The target is the thiamine biosynthesis protein ThiS from Saprospira grandis: MLQDSHTYAIKEPPKLLSSMPNAIQIFLNGQAMSCPQNYSLFQLLQQLKKENEGGLALALNQEVIPKALWANTFLKNQDQVLLITATQGG

The starting binder is an antibody Fv: VH: EVQLVESGGGLVQPGGSLRLSCAASGFTDNNPWMHWVRQSPGKGLEWVARISRNNEYIRYADSVKGRFTISADTSKNTAYLQMNSLRAEDTAIYYCSRNANQFPLVLAYWGQGTLVTVSS VL: DIQMTQSPILLSASVGDRVTITCRASQDIEFFLAWYQQRTNGSPRLLIYSASNLASGVPSRFSGSRSGTDFTLTISSLQPEDIADYYCQQGLSFPWTFGAGTKVEIK

A model of the two together, with the target as the first chain:
Amino acid sequence: MLQDSHTYAIKEPPKLLSSMPNAIQIFLNGQAMSCPQNYSLFQLLQQLKKENEGGLALALNQEVIPKALWANTFLKNQDQVLLITATQGG
Amino acid sequence: EVQLVESGGGLVQPGGSLRLSCAASGFTDNNPWMHWVRQSPGKGLEWVARISRNNEYIRYADSVKGRFTISADTSKNTAYLQMNSLRAEDTAIYYCSRNANQFPLVLAYWGQGTLVTVSS
Amino acid sequence: DIQMTQSPILLSASVGDRVTITCRASQDIEFFLAWYQQRTNGSPRLLIYSASNLASGVPSRFSGSRSGTDFTLTISSLQPEDIADYYCQQGLSFPWTFGAGTKVEIK
Repeated sequence: MLQDSHTYAIKEPPKLLSSMPNAIQIFLNGQAMSCPQNYSLFQLLQQLKKENEGGLALALNQEVIPKALWANTFLKNQDQVLLITATQGG
Repeated sequence: EVQLVESGGGLVQPGGSLRLSCAASGFTDNNPWMHWVRQSPGKGLEWVARISRNNEYIRYADSVKGRFTISADTSKNTAYLQMNSLRAEDTAIYYCSRNANQFPLVLAYWGQGTLVTVSS
Repeated sequence: DIQMTQSPILLSASVGDRVTITCRASQDIEFFLAWYQQRTNGSPRLLIYSASNLASGVPSRFSGSRSGTDFTLTISSLQPEDIADYYCQQGLSFPWTFGAGTKVEIK
């Protein structure tokens, strides 16, 4: 039997893998966030509750993505997403 | 203080080669998008090339494709422009530029420029 | 490629005048338009991004506006330090392209 009482076998508990399997990290306006693997830009907007907001543009890795492509543009680990509005005010 | 410093410009004959460097300092973010923009007498400004972090995303102007190569060395915070098969029309001041996180899709910071002259 | 047609090429005005520079895109570029200032022997400096947003440190006498594919840079009261060349730039798609520039001078 194992008897190594001087070694800490401290295992970090599994993160919420059951709620976000295969999660990736992206950057939204410079801030890191987790999202599911294969998430689309449209799904990201739905999560942010901005899918119906007018005057909105998205750029992925410094390239503007037309609205018609949002549902078919998928995020990868370390992607940089810019959510851009025509006005700065809210 | 943030700073971009270009170097490597000079006089070169047509068909020759030159390598430009752009050293970045003082920036706190780790994901720079670096651009080269040139300005020739009488022609104004022309975007030349862009490179993402880790060299994954590269774009060139049609006028330089196949002749110029952009690269970056993140360990030195330096971007490079290798210019081969140089032509008289490549004569210009070459600026490096980069984004800022708060200024989407613009050339927020500019170096002082380095002059490239292509002449016999 | 998206062409940016800038006018006037040369603008002479007096200190205190309201001056307007226009830029027209050859196709819809949405709000992805920037304005730059370049003083003699200087590098370009960002003035306006996203058509109408003032960059950090730029005096409030500068403003930008958009009507369709027509974009305007306005200096509400021209100052001597505003003597420079001004360029518009579209950032919608690569290759990014610039207008030919407007030289502003004091008469």

The site combines a largely hydrophobic strand surface (A57, A59, L82, I84) with mostly polar loop residues, including N61, Q62, E63, K76 and Q80. Binder residues are marked HC (heavy chain) or LC (light chain) and numbered sequentially along each chain; unmarked residues belong to the target. All structures and binding effects here are computed, not measured, and may be mistaken.

Problem: HC W33 rests against N61 and Q62, and HC R59 forms a salt bridge with E63. What follows from W to R at position 33 with R to K at position 59?

Solution: The pair is predicted to be very harmful, and the variant cannot be placed reliably on the target. Lysine keeps the charge, so losing the aromatic face is one plausible cause, though neither substitution is tested alone.

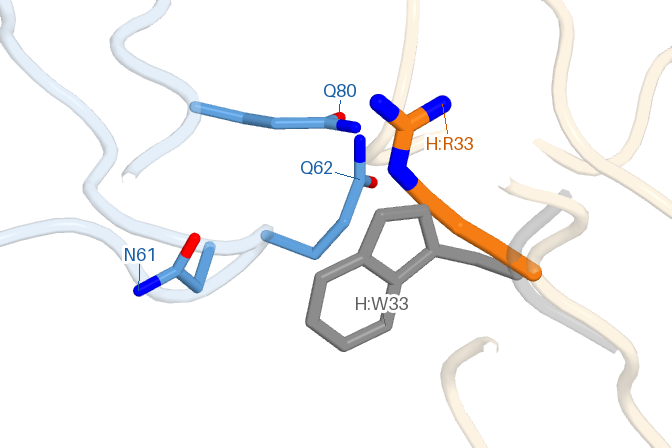
HC W to R at position 33 near N61, Q62 and Q80, overlaid on the earlier pose, with the old side chain gray, the new one orange and target residues blue. The close-ups each come from a single predicted structure, whose polar contacts are dashed; some don't hold up in repeat predictions, and the text doesn't count them.

Problem: HC W33 lies on N61 and Q62, while LC N53 grazes Q88. What about W to F at HC position 33 with N to R at LC position 53?

Solution: This is predicted to be helpful, and both substitutions are kept. The binder resettles, HC F33 also reaches Q80, and Q62 gains hydrogen bonds from HC H35 and the HC P104 backbone. LC R53 stays peripheral. The smaller ring may let the heavy chain sit closer.

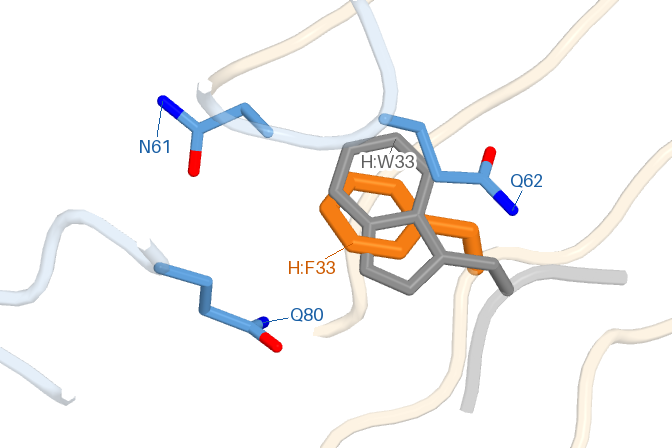
HC W to F at position 33, with N61, Q62 and Q80.

Problem: HC F33 contacts N61, Q62 and Q80; HC L105 contacts A59, Q62 and L82. How does F to I at position 33 with L to Q at position 105 fare?

Solution: The variant is predicted to be severely harmful, with no dependable binding arrangement. Removing the ring and putting an amide against hydrophobic strand residues could each contribute.

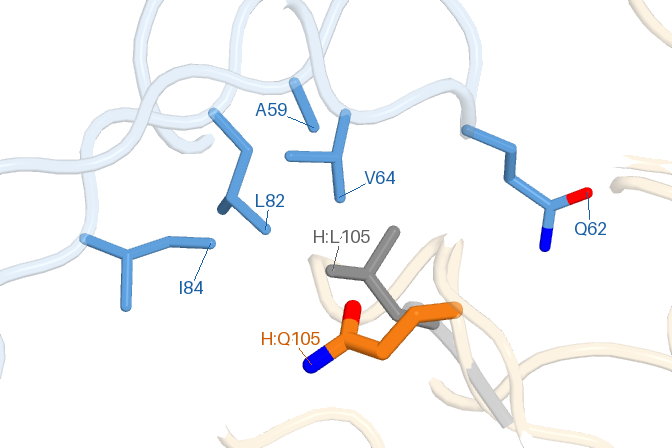
HC L to Q at position 105 near A59, L82 and I84, overlaid on the earlier pose.

Problem: HC P104 touches L82 and hydrogen-bonds to Q62 through its backbone; LC F94 lies against Q62 and E63. What happens with P to S at HC position 104 and F to I at LC position 94?

Solution: Together they are predicted to be very harmful. The binder moves, HC S104 only brushes Q62, and LC I94 retains just E63. Proline may have held CDR-H3 in shape as well as covering L82.

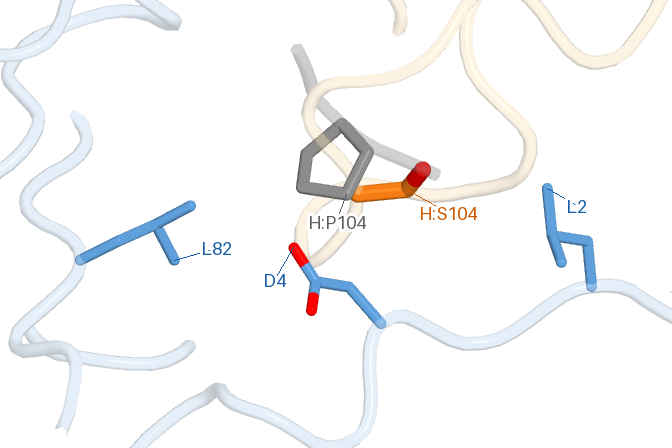
HC P to S at position 104, with L2, D4 and L82.

Problem: HC L105 sits against A59, Q62 and L82, and LC R53 skims Q88 and G89. What is the effect of L to M at HC position 105 with R to T at LC position 53?

Solution: The change is predicted to be strongly harmful. In an altered orientation, HC M105 meets I84, LC T53 meets T87, and HC N31 and HC F33 leave Q80. Hydrophobicity alone may not replace leucine's branched shape.

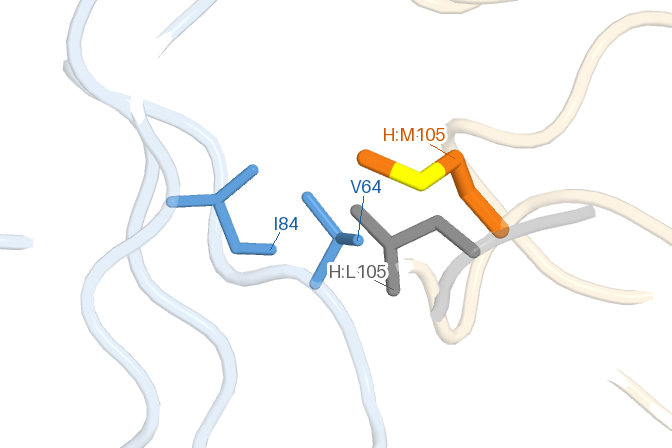
HC L to M at position 105 near V64 and I84, with the old binder overlaid on the new pose.

Problem: HC R50 pairs with E63 and hydrogen-bonds to the N61 backbone; LC W96 touches Q62. What comes of R to Y at HC position 50 with W to N at LC position 96?

Solution: This combination is predicted to be very harmful, and its placement is uncertain. Tyrosine may crowd the loop, or losing tryptophan may leave a hollow beside Q62.

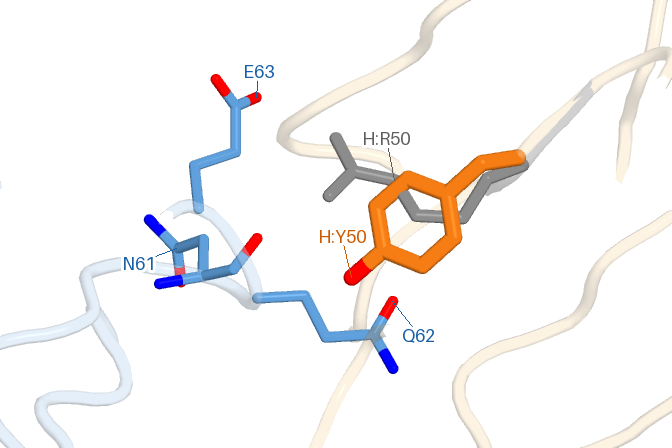
HC R to Y at position 50 near N61, Q62 and E63, overlaid on the earlier pose.

Problem: HC F33 covers N61, Q62 and Q80, while LC R53 lightly meets Q88 and G89. How do F to L at HC position 33 and R to H at LC position 53 perform?

Solution: They are predicted to be highly harmful. The binder repositions and HC L33 keeps only Q62, although LC H53 hydrogen-bonds to T87. A flat ring probably covers these amide side chains better than leucine does.

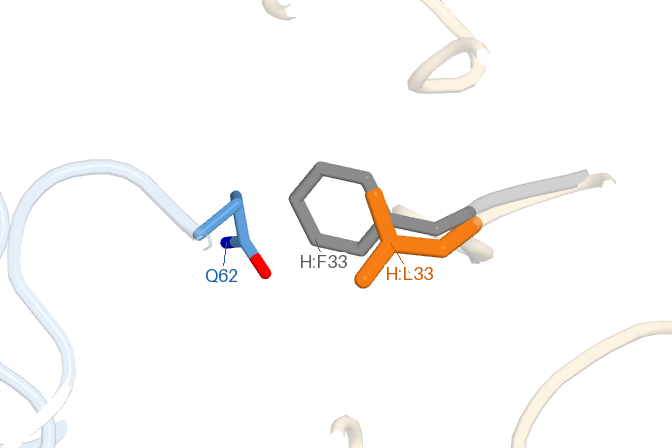
HC F to L at position 33 near Q62, with the old binder overlaid on the new pose.

Problem: HC R50 engages E63 and the N61 backbone, and LC L92 touches V64. What about R to L at HC position 50 with L to I at LC position 92?

Solution: The pair is predicted to be helpful and becomes the best design so far. HC L50 makes no lasting contact, but with the binder reseated, LC I92 adds a backbone-to-backbone hydrogen bond with V64, and HC N30 bonds to the G30 backbone. These gains may offset the lost salt bridge.

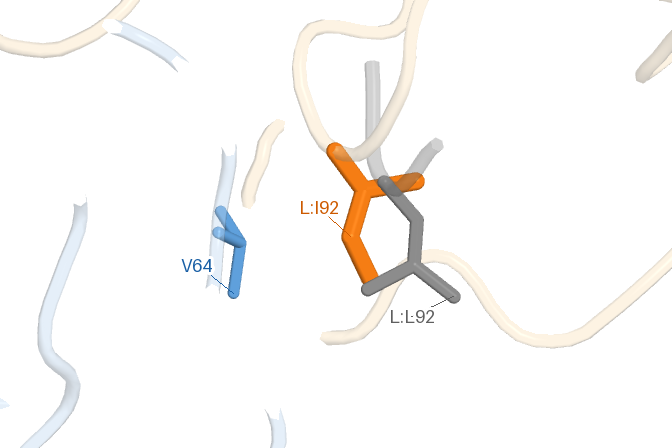
LC L to I at position 92, with V64.

Problem: HC L50 has no stable partner, HC N99 hydrogen-bonds to Q62, HC N101 grazes Y8, N29, G30 and L82, and LC F32 contacts A57, V64 and I84. What follows from HC substitutions L to R at position 50, N to T at position 99 and N to V at position 101, plus LC F to L at position 32?

Solution: The set is predicted to be helpful, and all are carried forward. The binder adjusts again, losing the new bonds to V64 and G30. HC R50 regains E63 and N61, HC T99 keeps the Q62 bond, HC V101 settles against N29, G30 and L82, and LC L32 keeps phenylalanine's partners. Restored charge pairing and closer nonpolar packing may both contribute.

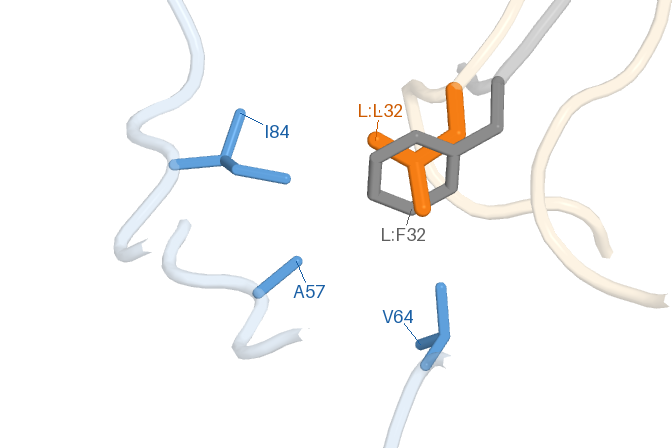
LC F to L at position 32, with A57, V64 and I84.

Problem: HC P32 has no persistent contact, and LC G91 just reaches V64. What do P to G at HC position 32 and G to S at LC position 91 do?

Solution: They are predicted to be helpful, and both are retained. Neither new residue does more than brush the target. The HC N31 backbone gains a hydrogen bond to Q62 while HC H35 loses its own. Glycine may free CDR-H1 to adjust, but the contacts do not clearly explain the gain.

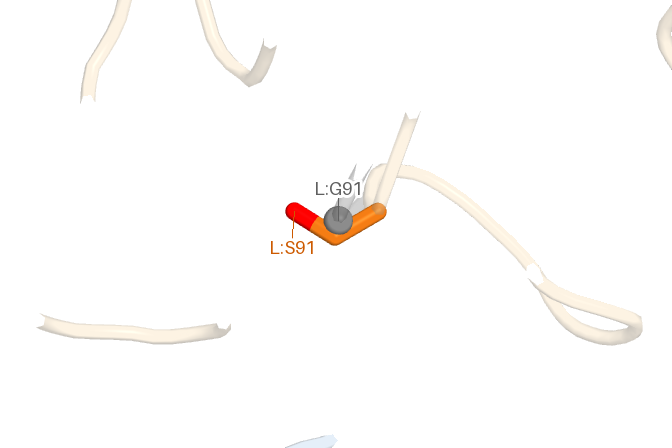
LC G to S at position 91, with no target residue close enough to draw.

Problem: HC N31 contacts Q62 and Q80, HC R50 holds N61 and E63, HC Y57 bonds to N61 and K76, and LC F31 spans L56, A57 and I84 through A86. What about HC substitutions N to Q at position 31, R to Q at position 50 and Y to H at position 57, plus LC F to L at position 31?

Solution: This variant is predicted to be harmful. HC Q31 adds contacts with F27 and G30, but HC Q50 loses E63, HC H57 loses K76, and LC L31 leaves L56 and A57. The losses apparently outweigh the gains.

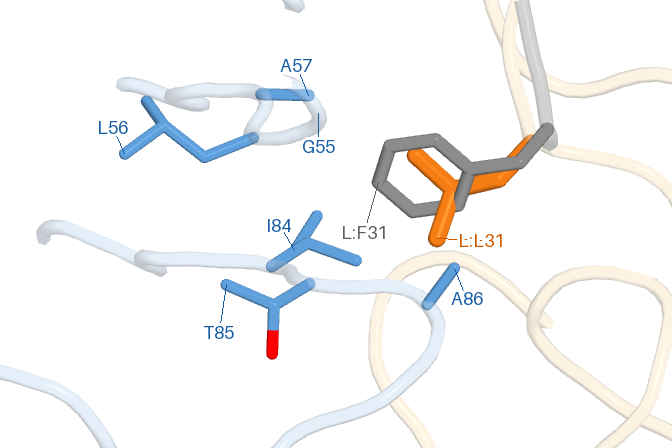
LC F to L at position 31, with L56, A57, I84, T85 and A86.

Problem: HC T99 hydrogen-bonds to Q62, and HC Q102 skims L2 and D4. How does T to P at position 99 with Q to R at position 102 fare?

Solution: The combination is predicted to be harmful. HC P99 lacks a hydroxyl for the Q62 bond, HC R102 finds no regular partner, and HC V101 leaves L82. Proline may also distort the loop.

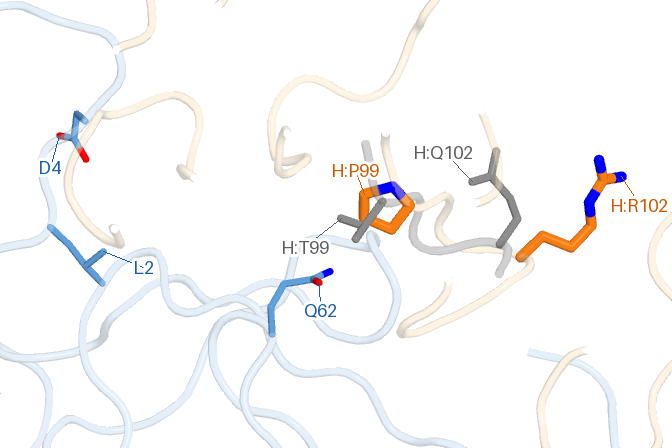
HC T to P at position 99 and Q to R at position 102, with L2, D4 and Q62.

Problem: HC T99 bonds to Q62, LC L32 touches A57 and V64, LC Y49 grazes S5, and LC S52 grazes A86 and Q88. What results from HC T to I at position 99, plus LC substitutions L to M at position 32, Y to F at position 49 and S to T at position 52?

Solution: These are predicted to be very harmful. HC I99 touches Q62 without a hydrogen bond, LC M32 trades A57 for I84, and HC V101 loses G30 and L82. LC F49 and LC T52 contribute little contact. Leaving Q62 short of polar partners is one likely cost.

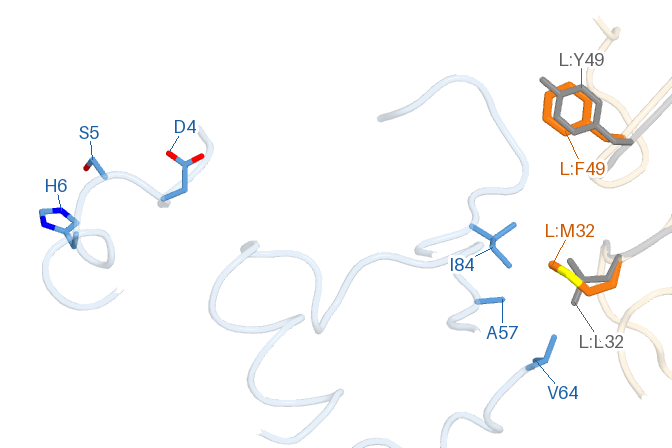
LC L to M at position 32 and Y to F at position 49, with S5, A57, V64 and I84.

Problem: HC R50 reaches E63 and the N61 backbone, while LC Y49 brushes S5. What about R to S at HC position 50 with Y to H at LC position 49?

Solution: The pair is predicted to be harmful. Neither replacement holds the target, and HC N31 and HC T99 lose their Q62 bonds. Arginine may steady this arrangement, although an earlier one tolerated leucine.

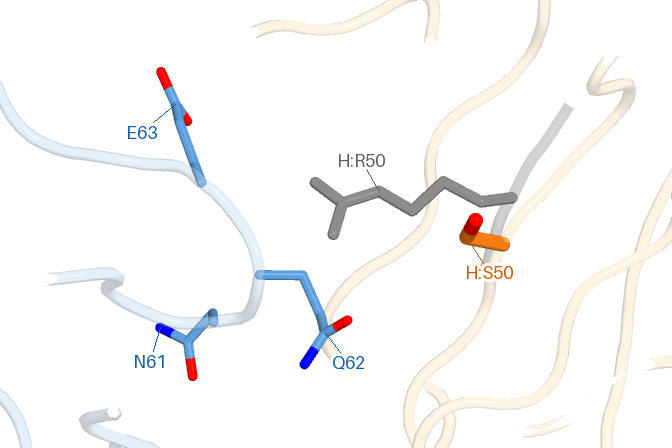
HC R to S at position 50, with N61, Q62 and E63.

Problem: HC F33 covers N61 and Q62, HC R50 pairs with E63, HC E56 pairs with K76, and LC S52 skims A86 and Q88. What follows from HC substitutions F to N at position 33, R to Q at position 50 and E to Y at position 56, plus LC S to Y at position 52?

Solution: The variant is predicted to be severely harmful. The binder shifts, HC N33 bonds to Q80, HC Y56 meets Q78, and HC Q50 and LC Y52 make only glancing contact. This probably cannot repay losing the ring at HC position 33 and the salt bridges.

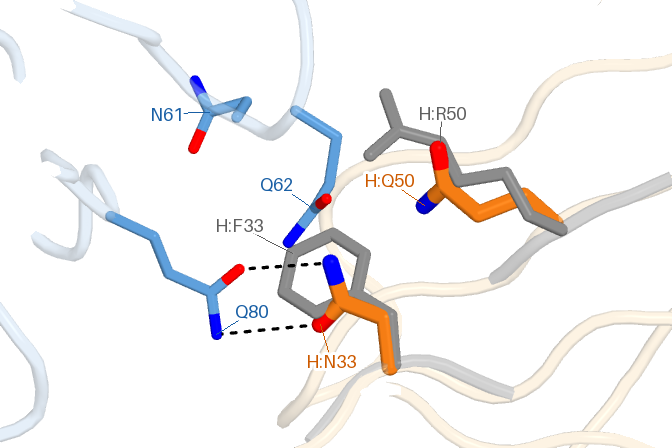
HC F to N at position 33 and R to Q at position 50 near N61, Q62 and Q80, with the old binder overlaid on the new pose.

Problem: HC R59 pairs with E63, HC Q102 grazes L2 and D4, LC Y49 grazes S5, and LC R53 now hydrogen-bonds to T85 and T87. What about HC substitutions R to H at position 59 and Q to D at position 102, plus LC substitutions Y to N at position 49 and R to N at position 53?

Solution: Together they are predicted to be harmful. E63 loses its salt bridges with both HC positions 50 and 59, and LC N53 only brushes A86 and Q88. HC D102 and LC N49 find no consistent partners. The replacements probably lack arginine's reach and charge.

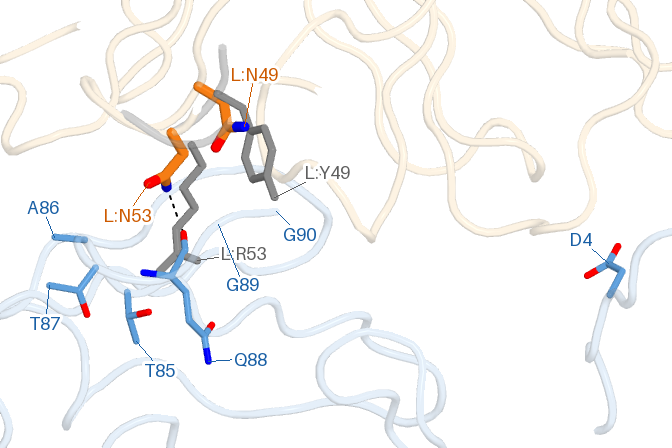
LC R to N at position 53 and Y to N at position 49, with D4, T85, T87 and Q88.

The best design overall is the variant that adds HC G32 and LC S91, and it is predicted to bind far better than the start: VH: EVQLVESGGGLVQPGGSLRLSCAASGFTDNNGFMHWVRQSPGKGLEWVARISRNNEYIRYADSVKGRFTISADTSKNTAYLQMNSLRAEDTAIYYCSRTAVQFPLVLAYWGQGTLVTVSS VL: DIQMTQSPILLSASVGDRVTITCRASQDIEFLLAWYQQRTNGSPRLLIYSASRLASGVPSRFSGSRSGTDFTLTISSLQPEDIADYYCQQSISFPWTFGAGTKVEIK

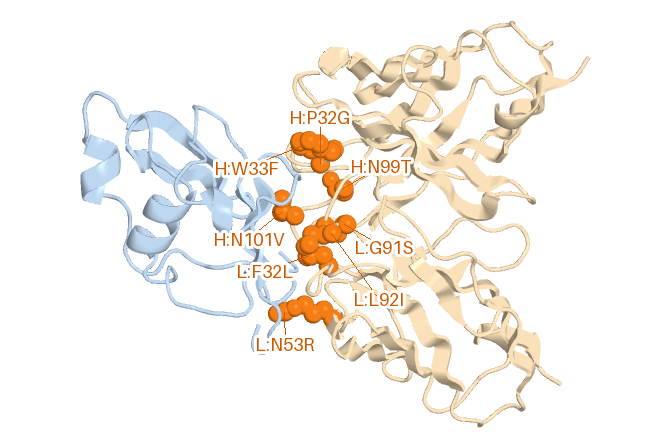
The final complex, with the target pale blue, the binder pale orange and side chains that differ from the start as orange spheres.

Since substitutions always come in groups, individual preferences are inferences. Around the N61 to E63 loop, the predictions favor an aromatic ring at HC position 33, a small hydrogen-bonding side chain such as HC T99 for Q62, and HC R50 and HC R59 for E63. HC E56 and HC Y57 engage K76.

Over the strands and V64, they favor well-fitted nonpolar residues: HC V101, P104 and L105, and LC F31, L32 and I92. LC F94 rests against E63, and the long side chain of LC R53 reaches T85 and T87.

The predictions argue against a nonaromatic residue at HC position 33, a nonpolar one at HC position 99, replacing HC P104 or HC L105, and giving up the salt bridges without compensating contacts.